Q: The target is Segregation and condensation protein B, from bacteria.

Target sequence: MDNHGILESLLFTAGDEGLDEKQLLEILDISKDQLVELIENYSSHGLIIQRFGTTYVLTTKKEAATYIEQLIEQKSQMKLSQAAMEVLSIIAYNQPLSRSDIELIRSIKFRMVRSRH

Starting nanobody, numbered sequentially: QVQLQESGGGLVQAGGSLRLSCAASRSFLYLYRLNWYRQPPGMQRELVATITLSDTTNYADSVKGRFTISRDRARNTVYLQMNSLKPEDTGVYYCNAEALRSRSLSVRDYWGQGTQVTVSS

A model of the two together, with the target as the first chain:
């Protein structure tokens, strides 16, 4: 595997925390100039390498933002639907509603209205 | 560790301008939605402006045309440019992030500590 593949694999594994420049230089056993060249030449359909100070993070291109928002919205809708079923089960078994249960019902109603946009 | 830090508040005369900043921790995977709230003296906290992951913006009616929310992705910072300030804009301004720290897609709310804005007549 070449250094391009190693760099991508390390940053993918590190996730949202990313990796410091020093860690990358040590693991890859390369110079700073070689690391800068690898970063500048990075190319992908949907991913970019972003720099925060001396930390590098593999993340998504700006153009993917709308699709990532839809994915997050889908997850939120699944959580609200699951919570609604849990509340309905409590009511169906004639269980007392807690303050948390009431607040959850209100949250589901607000979230479902907003997430349909 | 501070996850959201506001700055840029202060005292300003009516008609003046301020620019608030909120630096977000780079440990966030996605800043799904960034919001500015304000709490006027003796009142409830209210939403002022929103910017989404895709840079769609929305504003409270009371600030439309005067306030602009923006972000700098490289600095992981959100801004609120406040122009034509009025005494009723006085309050504590809070940065709020609806954000993910992991690929579990679980969004959580994070709040800054707030910055005071005072608009004098």
């Amino acid at each position: 595997m070449d250094n391009h593949g190693i760099l991508e694999s390390l940053l993918f594994t590190a996730g949202d925390e990313g990796l410091d420049e020093k860690q990358l230089l040590e693991i890859l056993d390369i110079s700073k100039d070689q690391l800068v060249e690898l970063i500048e030449n990075y190319s992908s359909h949907g991913l970019i390498i972003q720099r925060f100070g001396t930390t590098y993070v593999l993340t998504t291109k700006k153009e993917a933002a709308t699709y990532i928002e839809q994915l997050i919205e889908q997850k939120s809708q699944m959580k609200l639907s699951q919570a609604a079923m849990e509340v309905l089960s409590i009511i169906a078994y004639n269980q007392p509603l807690s303050r948390s249960d009431i607040e959850l019902i209100r949250s589901i109603k607000f979230r479902m209205v907003r997430s349909r946009h | 560790q501070v996850q959201l830090q506001e700055s840029g508040g202060g005292l300003v005369q009516a008609g003046g301008s301020l620019r608030l900043s909120c630096a977000a921790s780079r440990s966030f995977l996605y800043l799904y939605r960034l919001n500015w709230y304000r709490q006027p003296p003796g009142m409830q906290r209210e939403l002022v402006a929103t910017i989404t992951l895709s840079d769609t913006t929305n504003y409270a009616d009371s600030v439309k045309g005067r306030f602009t929310i923006s972000r700098d992705r490289a600095r992981n910072t959100v801004y609120l440019q406040m122009n034509s300030l009025k005494p009723e804009d006085t309050g504590v301004y809070y940065c709020n992030a609806e954000a993910l720290r992991s690929r579990s897609l679980s969004v959580r709310d994070y709040w800054g500590q707030g910055t005071q804005v005072t608009v004098s007549s």

A: All structures and outcomes here are computed predictions, untested by experiment.

Q: What do the binder edits Y30R and L53I do?

A: Predicted affinity falls sharply. In the starting binder, CDR1's Y30 hydrogen-bonds to target T60 and rests against I68, while CDR2's L53 nestles against target A65, I68 and E69. The variant has no reliable placement, so neither edit can be singled out.

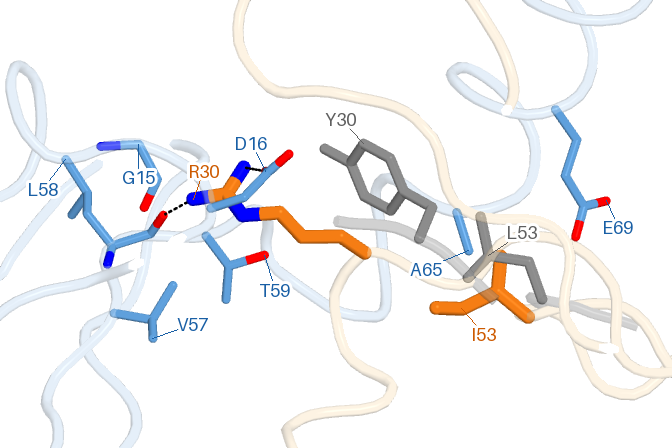
L53I and Y30R near target T59, A65 and E69, with old side chains gray, new ones orange and target residues blue. Here and below, any dashes link polar atoms that lie close in one sampled model; the discussion ignores those that don't recur across predictions.

Q: What about L29F, Y30T and S104Y?

A: They give a large predicted loss, and the binding geometry becomes uncertain. Threonine may be too short to replace Y30's contacts, and the new rings may crowd target D16 and K75, which L29 and CDR3's S104 respectively meet.

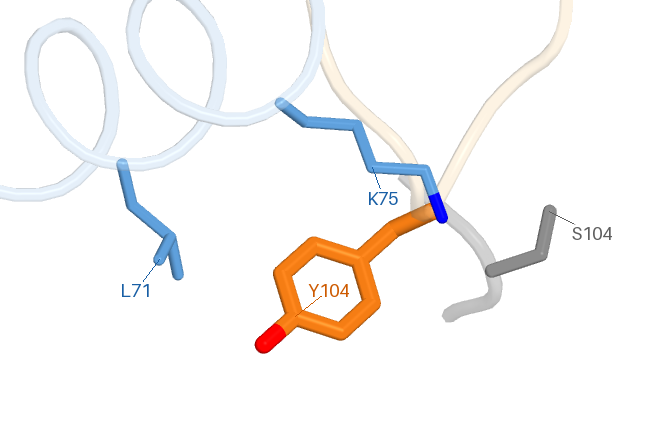
S104Y near target L71 and K75, overlaid on the earlier pose.

Q: And S27P, Y30D and S54N?

A: This is a far poorer predicted binder, with no dependable pose. Aspartate puts charge where Y30 meets the target's hydrophobic I68, proline constrains CDR1, and asparagine may disturb S54's hydrogen bonding to target E69.

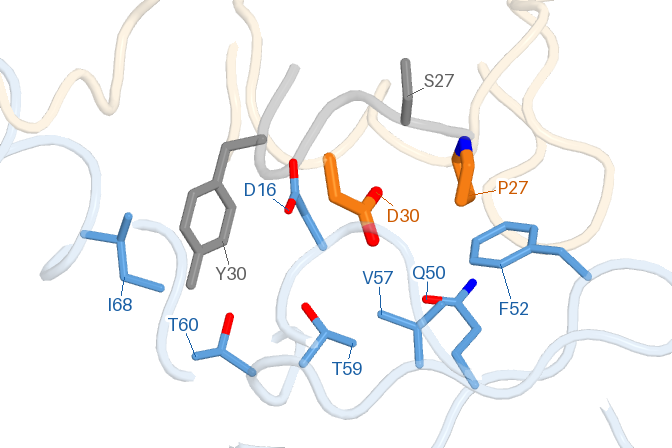
Y30D and S27P near target D16, F52 and I68, overlaid on the earlier pose.

Q: How do L29G, Y30I and T52R fare?

A: Predicted affinity rises, and this becomes the incumbent. In CDR2, R52 replaces threonine's hydrogen bond to target E69 with packing and a salt bridge, pairing opposite charges. G29 only grazes target D16, and I30 only grazes T59 and T60.

The binder shifts, letting its S27 hydrogen-bond to the D16 backbone and lie against target F52 and V57. Binder R26 loses its packing on F52, and Y32 its bond to target E73. Smaller CDR1 residues may permit this fit, but the edits share the credit.

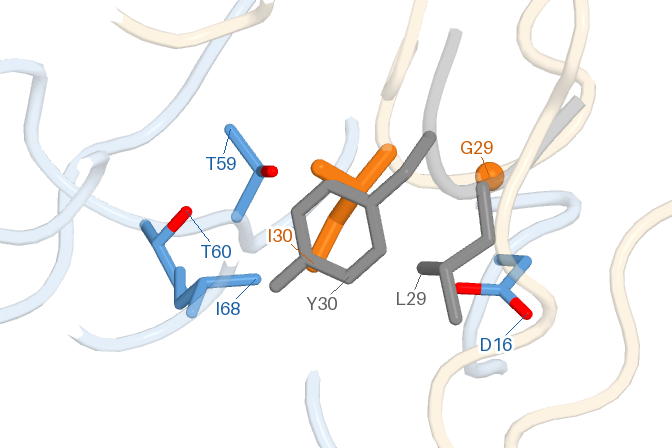
Y30I and L29G near target D16, T59, T60 and I68.

Q: Building on that, what of Y32D, S54H and L100E?

A: They are expected to hurt badly, and no convincing pose emerges. Binder Y32 and L100 both cover target I72, a nonpolar surface that probably suits acids poorly, especially beside E69. Histidine may also be too bulky at position 54.

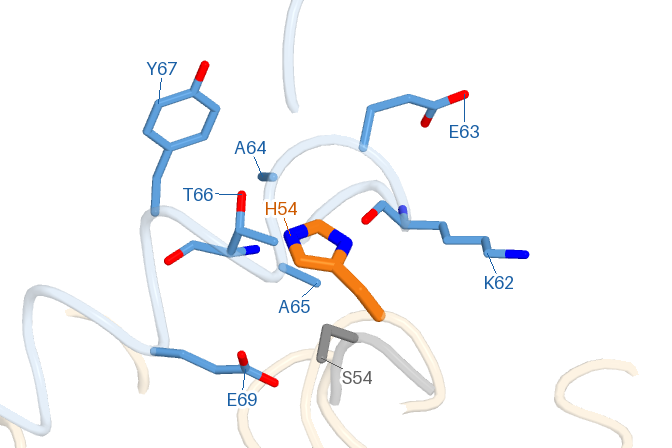
S54H near target A65, T66 and E69, overlaid on the earlier pose.

Q: Next are L53M, E98S and R103L.

A: The result is far inferior by the score. M53 keeps leucine's contacts, and position 98 has no lasting contact either way. However, leucine forfeits R103's hydrogen bond from CDR3 to the target's F12 backbone, and binder R52 stops packing against E69. Those losses may contribute.

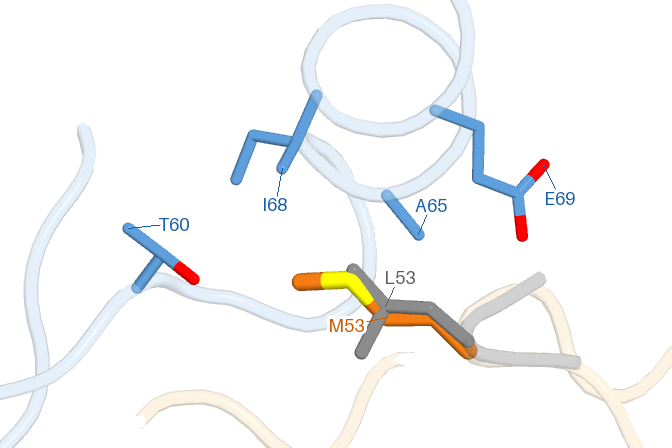
L53M near target A65, I68 and E69.

Q: What happens with G29N, Y32E, L53M and D55V?

A: Predicted affinity drops steeply, and the binder's placement is unresolved. Glutamate at 32 could repel target E69, while valine cannot keep D55's salt bridge to target K62.

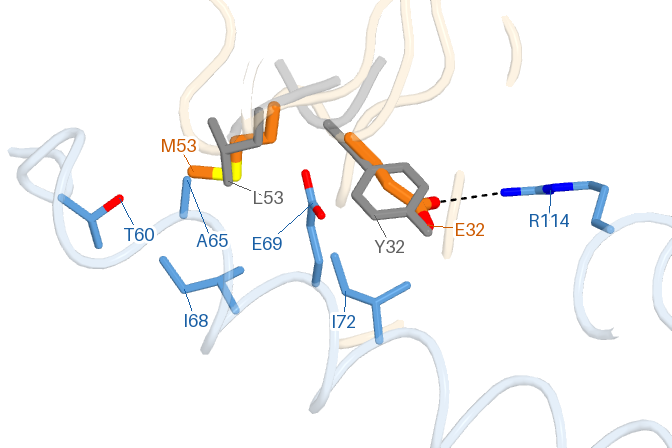
L53M and Y32E near target I68, E69 and I72.

Q: How about S27A, R52N and L100K?

A: They make a poorer predicted binder. A27 still touches target F52 but loses V57 and the bond to D16, consistent with serine's hydroxyl mattering. N52 hydrogen-bonds to target E69 without arginine's charge pairing, while K100 still lies against I72. Binder framework residues R73 and N76 also lose their bonds to target Q50.

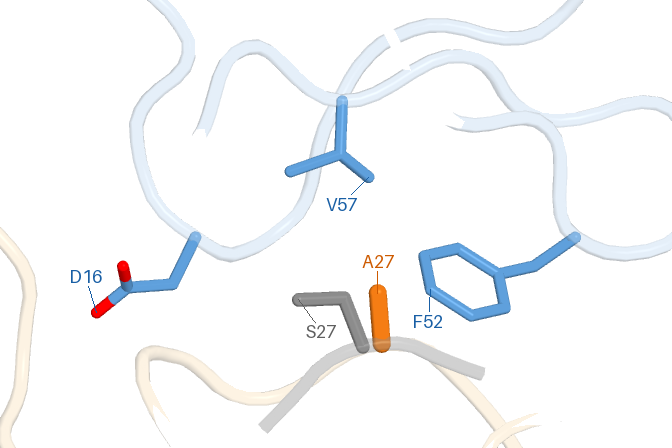
S27A near target D16, F52 and V57.

Q: And I30N, R33N, S54K and L105K?

A: The predicted loss is large, with no trustworthy pose. I30 and R33 have little direct contact to lose. Lysine at 105, though, replaces a leucine lying against target L71 and K75, and might be repelled by the latter. S54's hydroxyl goes too.

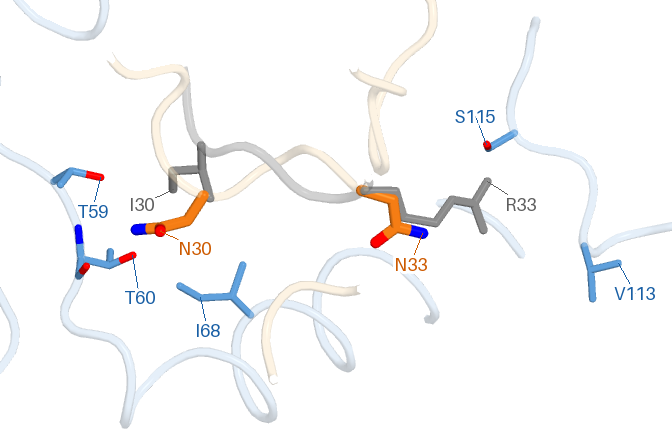
I30N and R33N near target T59, T60 and I68, overlaid on the earlier pose.

Q: What do Y32N and D55N do?

A: They are expected to hurt. N32 still reaches target I72 but no longer E69, and neutral N55 loses the salt bridge to target K62. Either the missing ring or the missing charge could be responsible.

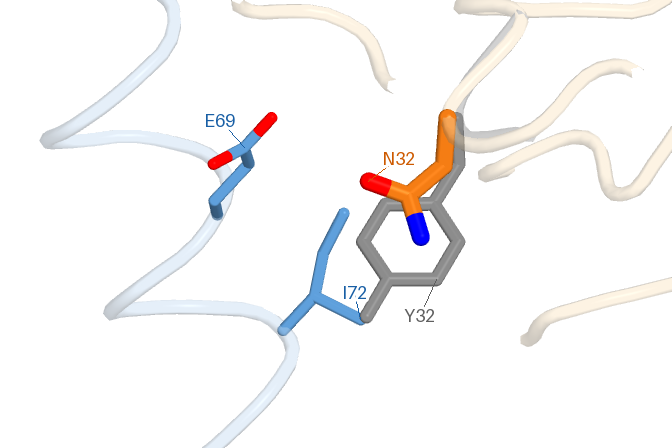
Y32N near target E69 and I72.

Q: What about R26Y, R101H and L105D?

A: Predicted affinity falls. Position 26 only brushes target F52 either way. In CDR3, H101 trades salt bridges with target D16 and E17 for a hydrogen bond to D16. D105 makes a backbone bond to target K79 but abandons the packing against L71 and K75, which probably needs a nonpolar side chain.

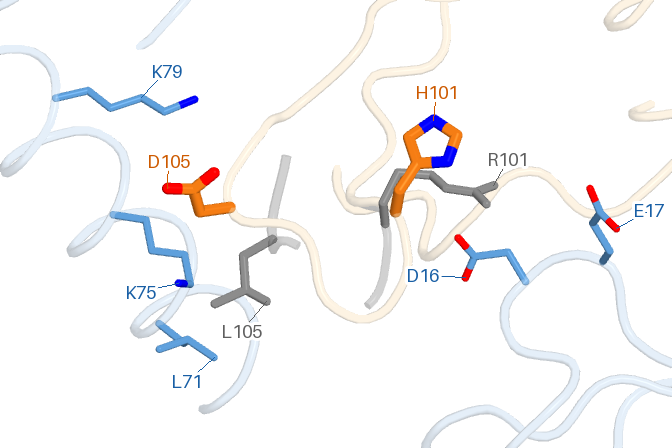
L105D and R101H near target D16, E17, L71 and K75.

Q: The next step is F28G with R101S.

A: It brings a predicted gain and becomes the incumbent. Position 28 only skims target D16 before and after, S101 hydrogen-bonds to D16, and binder N76 now rests against target Q50. R101's salt bridges are evidently dispensable here. Glycine may let CDR1 relax, but the contacts don't clearly explain the gain.

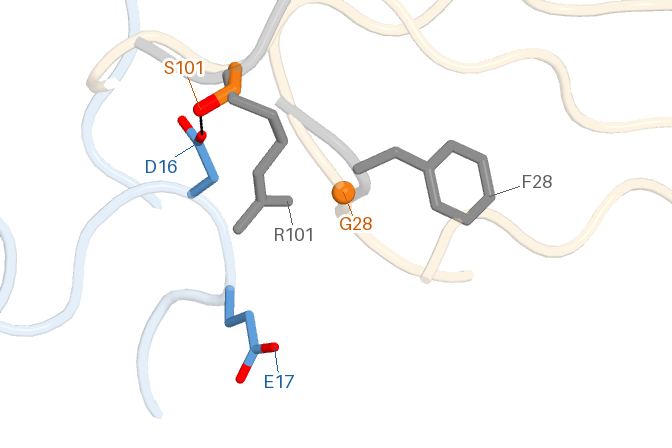
R101S and F28G near target D16 and E17.

Q: From there, what of R26N, I30F and S106R?

A: The design is a much poorer predicted binder. N26 and R106 make no lasting contact, and F30 only brushes target T59 and I68. Binder S27 loses its hold on target D16 and V57, and N76 its bond to Q50. The larger ring may displace CDR1, and R106 may be repelled by target K75.

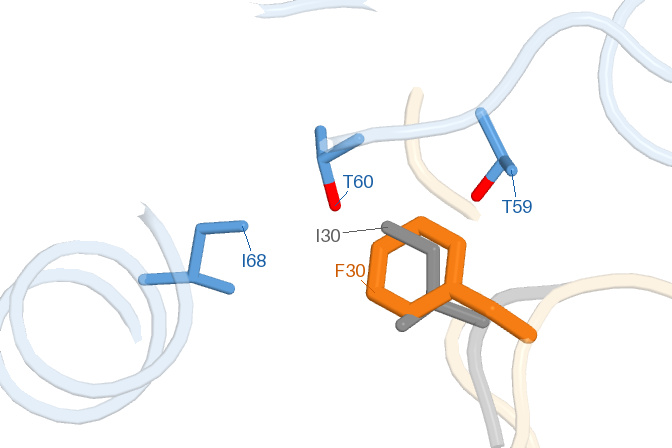
I30F near target T59, T60 and I68.

Q: And A99V, S101R and V107E in CDR3?

A: Predicted affinity is essentially unchanged, so the incumbent stays. R101 regains its salt bridges to target D16 and E17, V99 has no lasting contact, and E107 just grazes target I72. The restored charge pairs bring no net benefit, perhaps because water competes for them.

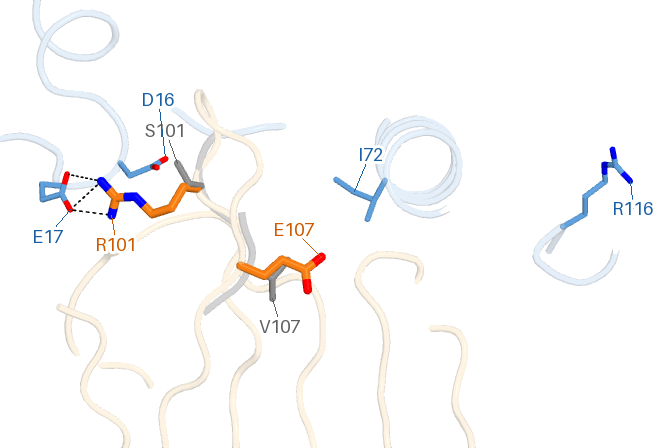
S101R and V107E near target D16, E17 and I72.

Q: How do L53Y, E98N, S101E and S104T fare?

A: They are inferior by the score. Y53 adds hydrogen bonding to target T60 and T104 a backbone bond to K75, while N98 stays out of contact. But E101 loses serine's bond to target D16, plausibly through like-charge repulsion. Packing also disappears between binder Y32 and target E69, N76 and Q50, and L105 and I72.

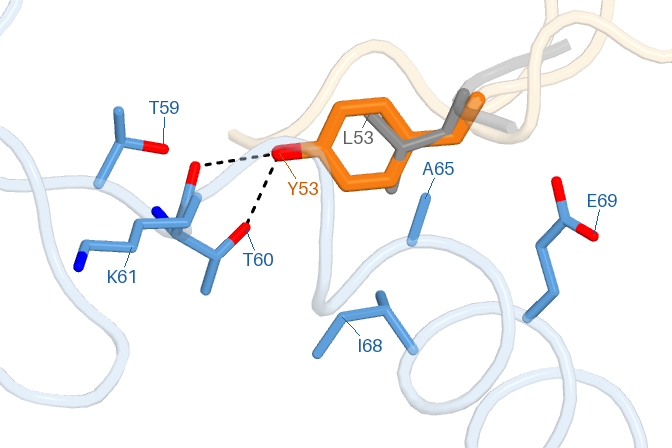
L53Y near target T60, A65, I68 and E69.

Q: What about S27L, Y32R and L100W?

A: They are expected to hurt greatly, leaving no credible pose. Leucine lacks S27's hydroxyl for bonding to target D16, while arginine and tryptophan change the charge and bulk over target I72.

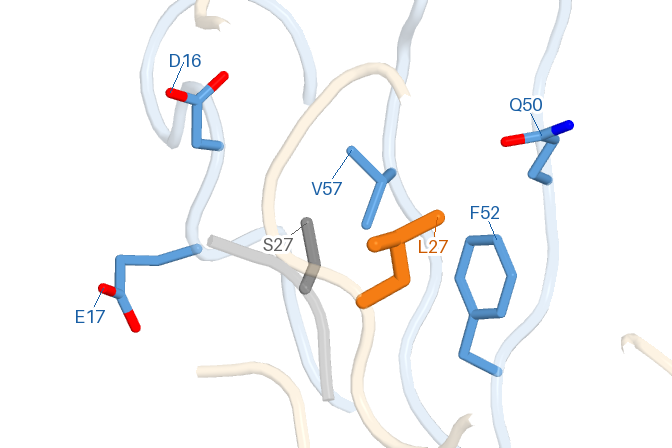
S27L near target D16, F52 and V57, overlaid on the earlier pose.

Q: And L31I, L100V, S106D and V107E?

A: This is a better predicted binder and becomes the incumbent. V100 keeps a nonpolar contact with target I72. Where S106 only grazed target K75, D106 forms a salt bridge, and binder R108 gains one with target D16. I31 and E107 make no lasting contact. The new charge pairs may outweigh the lost Y32 packing on target E69 and the lost R73 and N76 contacts with Q50, though no edit is isolated.

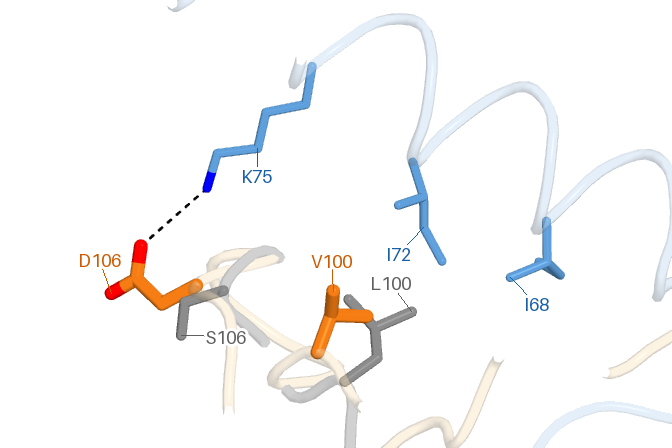
L100V and S106D near target I68, I72 and K75.

Q: Which design is best overall?

A: That last incumbent, which is far superior to the start by the score and has a confidently predicted interface. It carries F28G, L29G, Y30I, L31I, T52R, L100V, R101S, S106D and V107E.

Final sequence: QVQLQESGGGLVQAGGSLRLSCAASRSGGIIYRLNWYRQPPGMQRELVATIRLSDTTNYADSVKGRFTISRDRARNTVYLQMNSLKPEDTGVYYCNAEAVSSRSLDERDYWGQGTQVTVSS

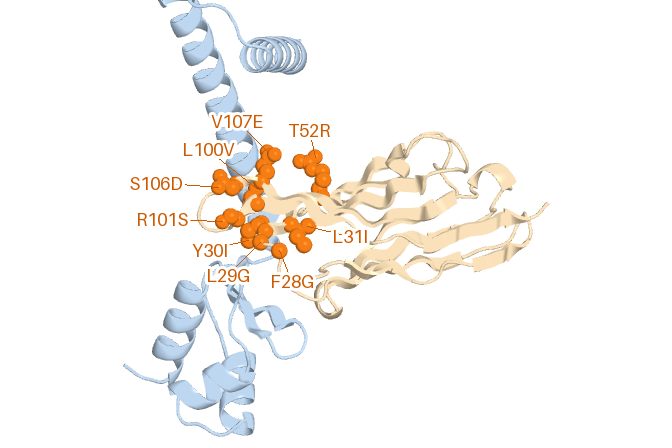
The final complex, with the target pale blue, the binder pale orange and changed side chains as orange spheres.

Q: What does this target want from a binder?

A: The predictions favor nonpolar cover for the target's helical surface: binder L53 on A65 and I68, Y32 and V100 on I72, and L105 on L71. Around it they favor complementary charges, with binder R52 at target E69, D106 at K75 and R108 at D16.

Small polar side chains suit binder S27 and S102 at target D16, and S54 at E69. Binder R103 bonds to the target's F12 backbone, and framework N76 holds Q50, R51 and F52. The best CDR1 has glycines at 28 and 29 and isoleucine at 30.

The predictions discourage replacing binder S27, Y32, L53 or S54, putting charge at 100 or 105, and placing like charges beside target D16 or K75. Since every step combines edits, these preferences remain inferences.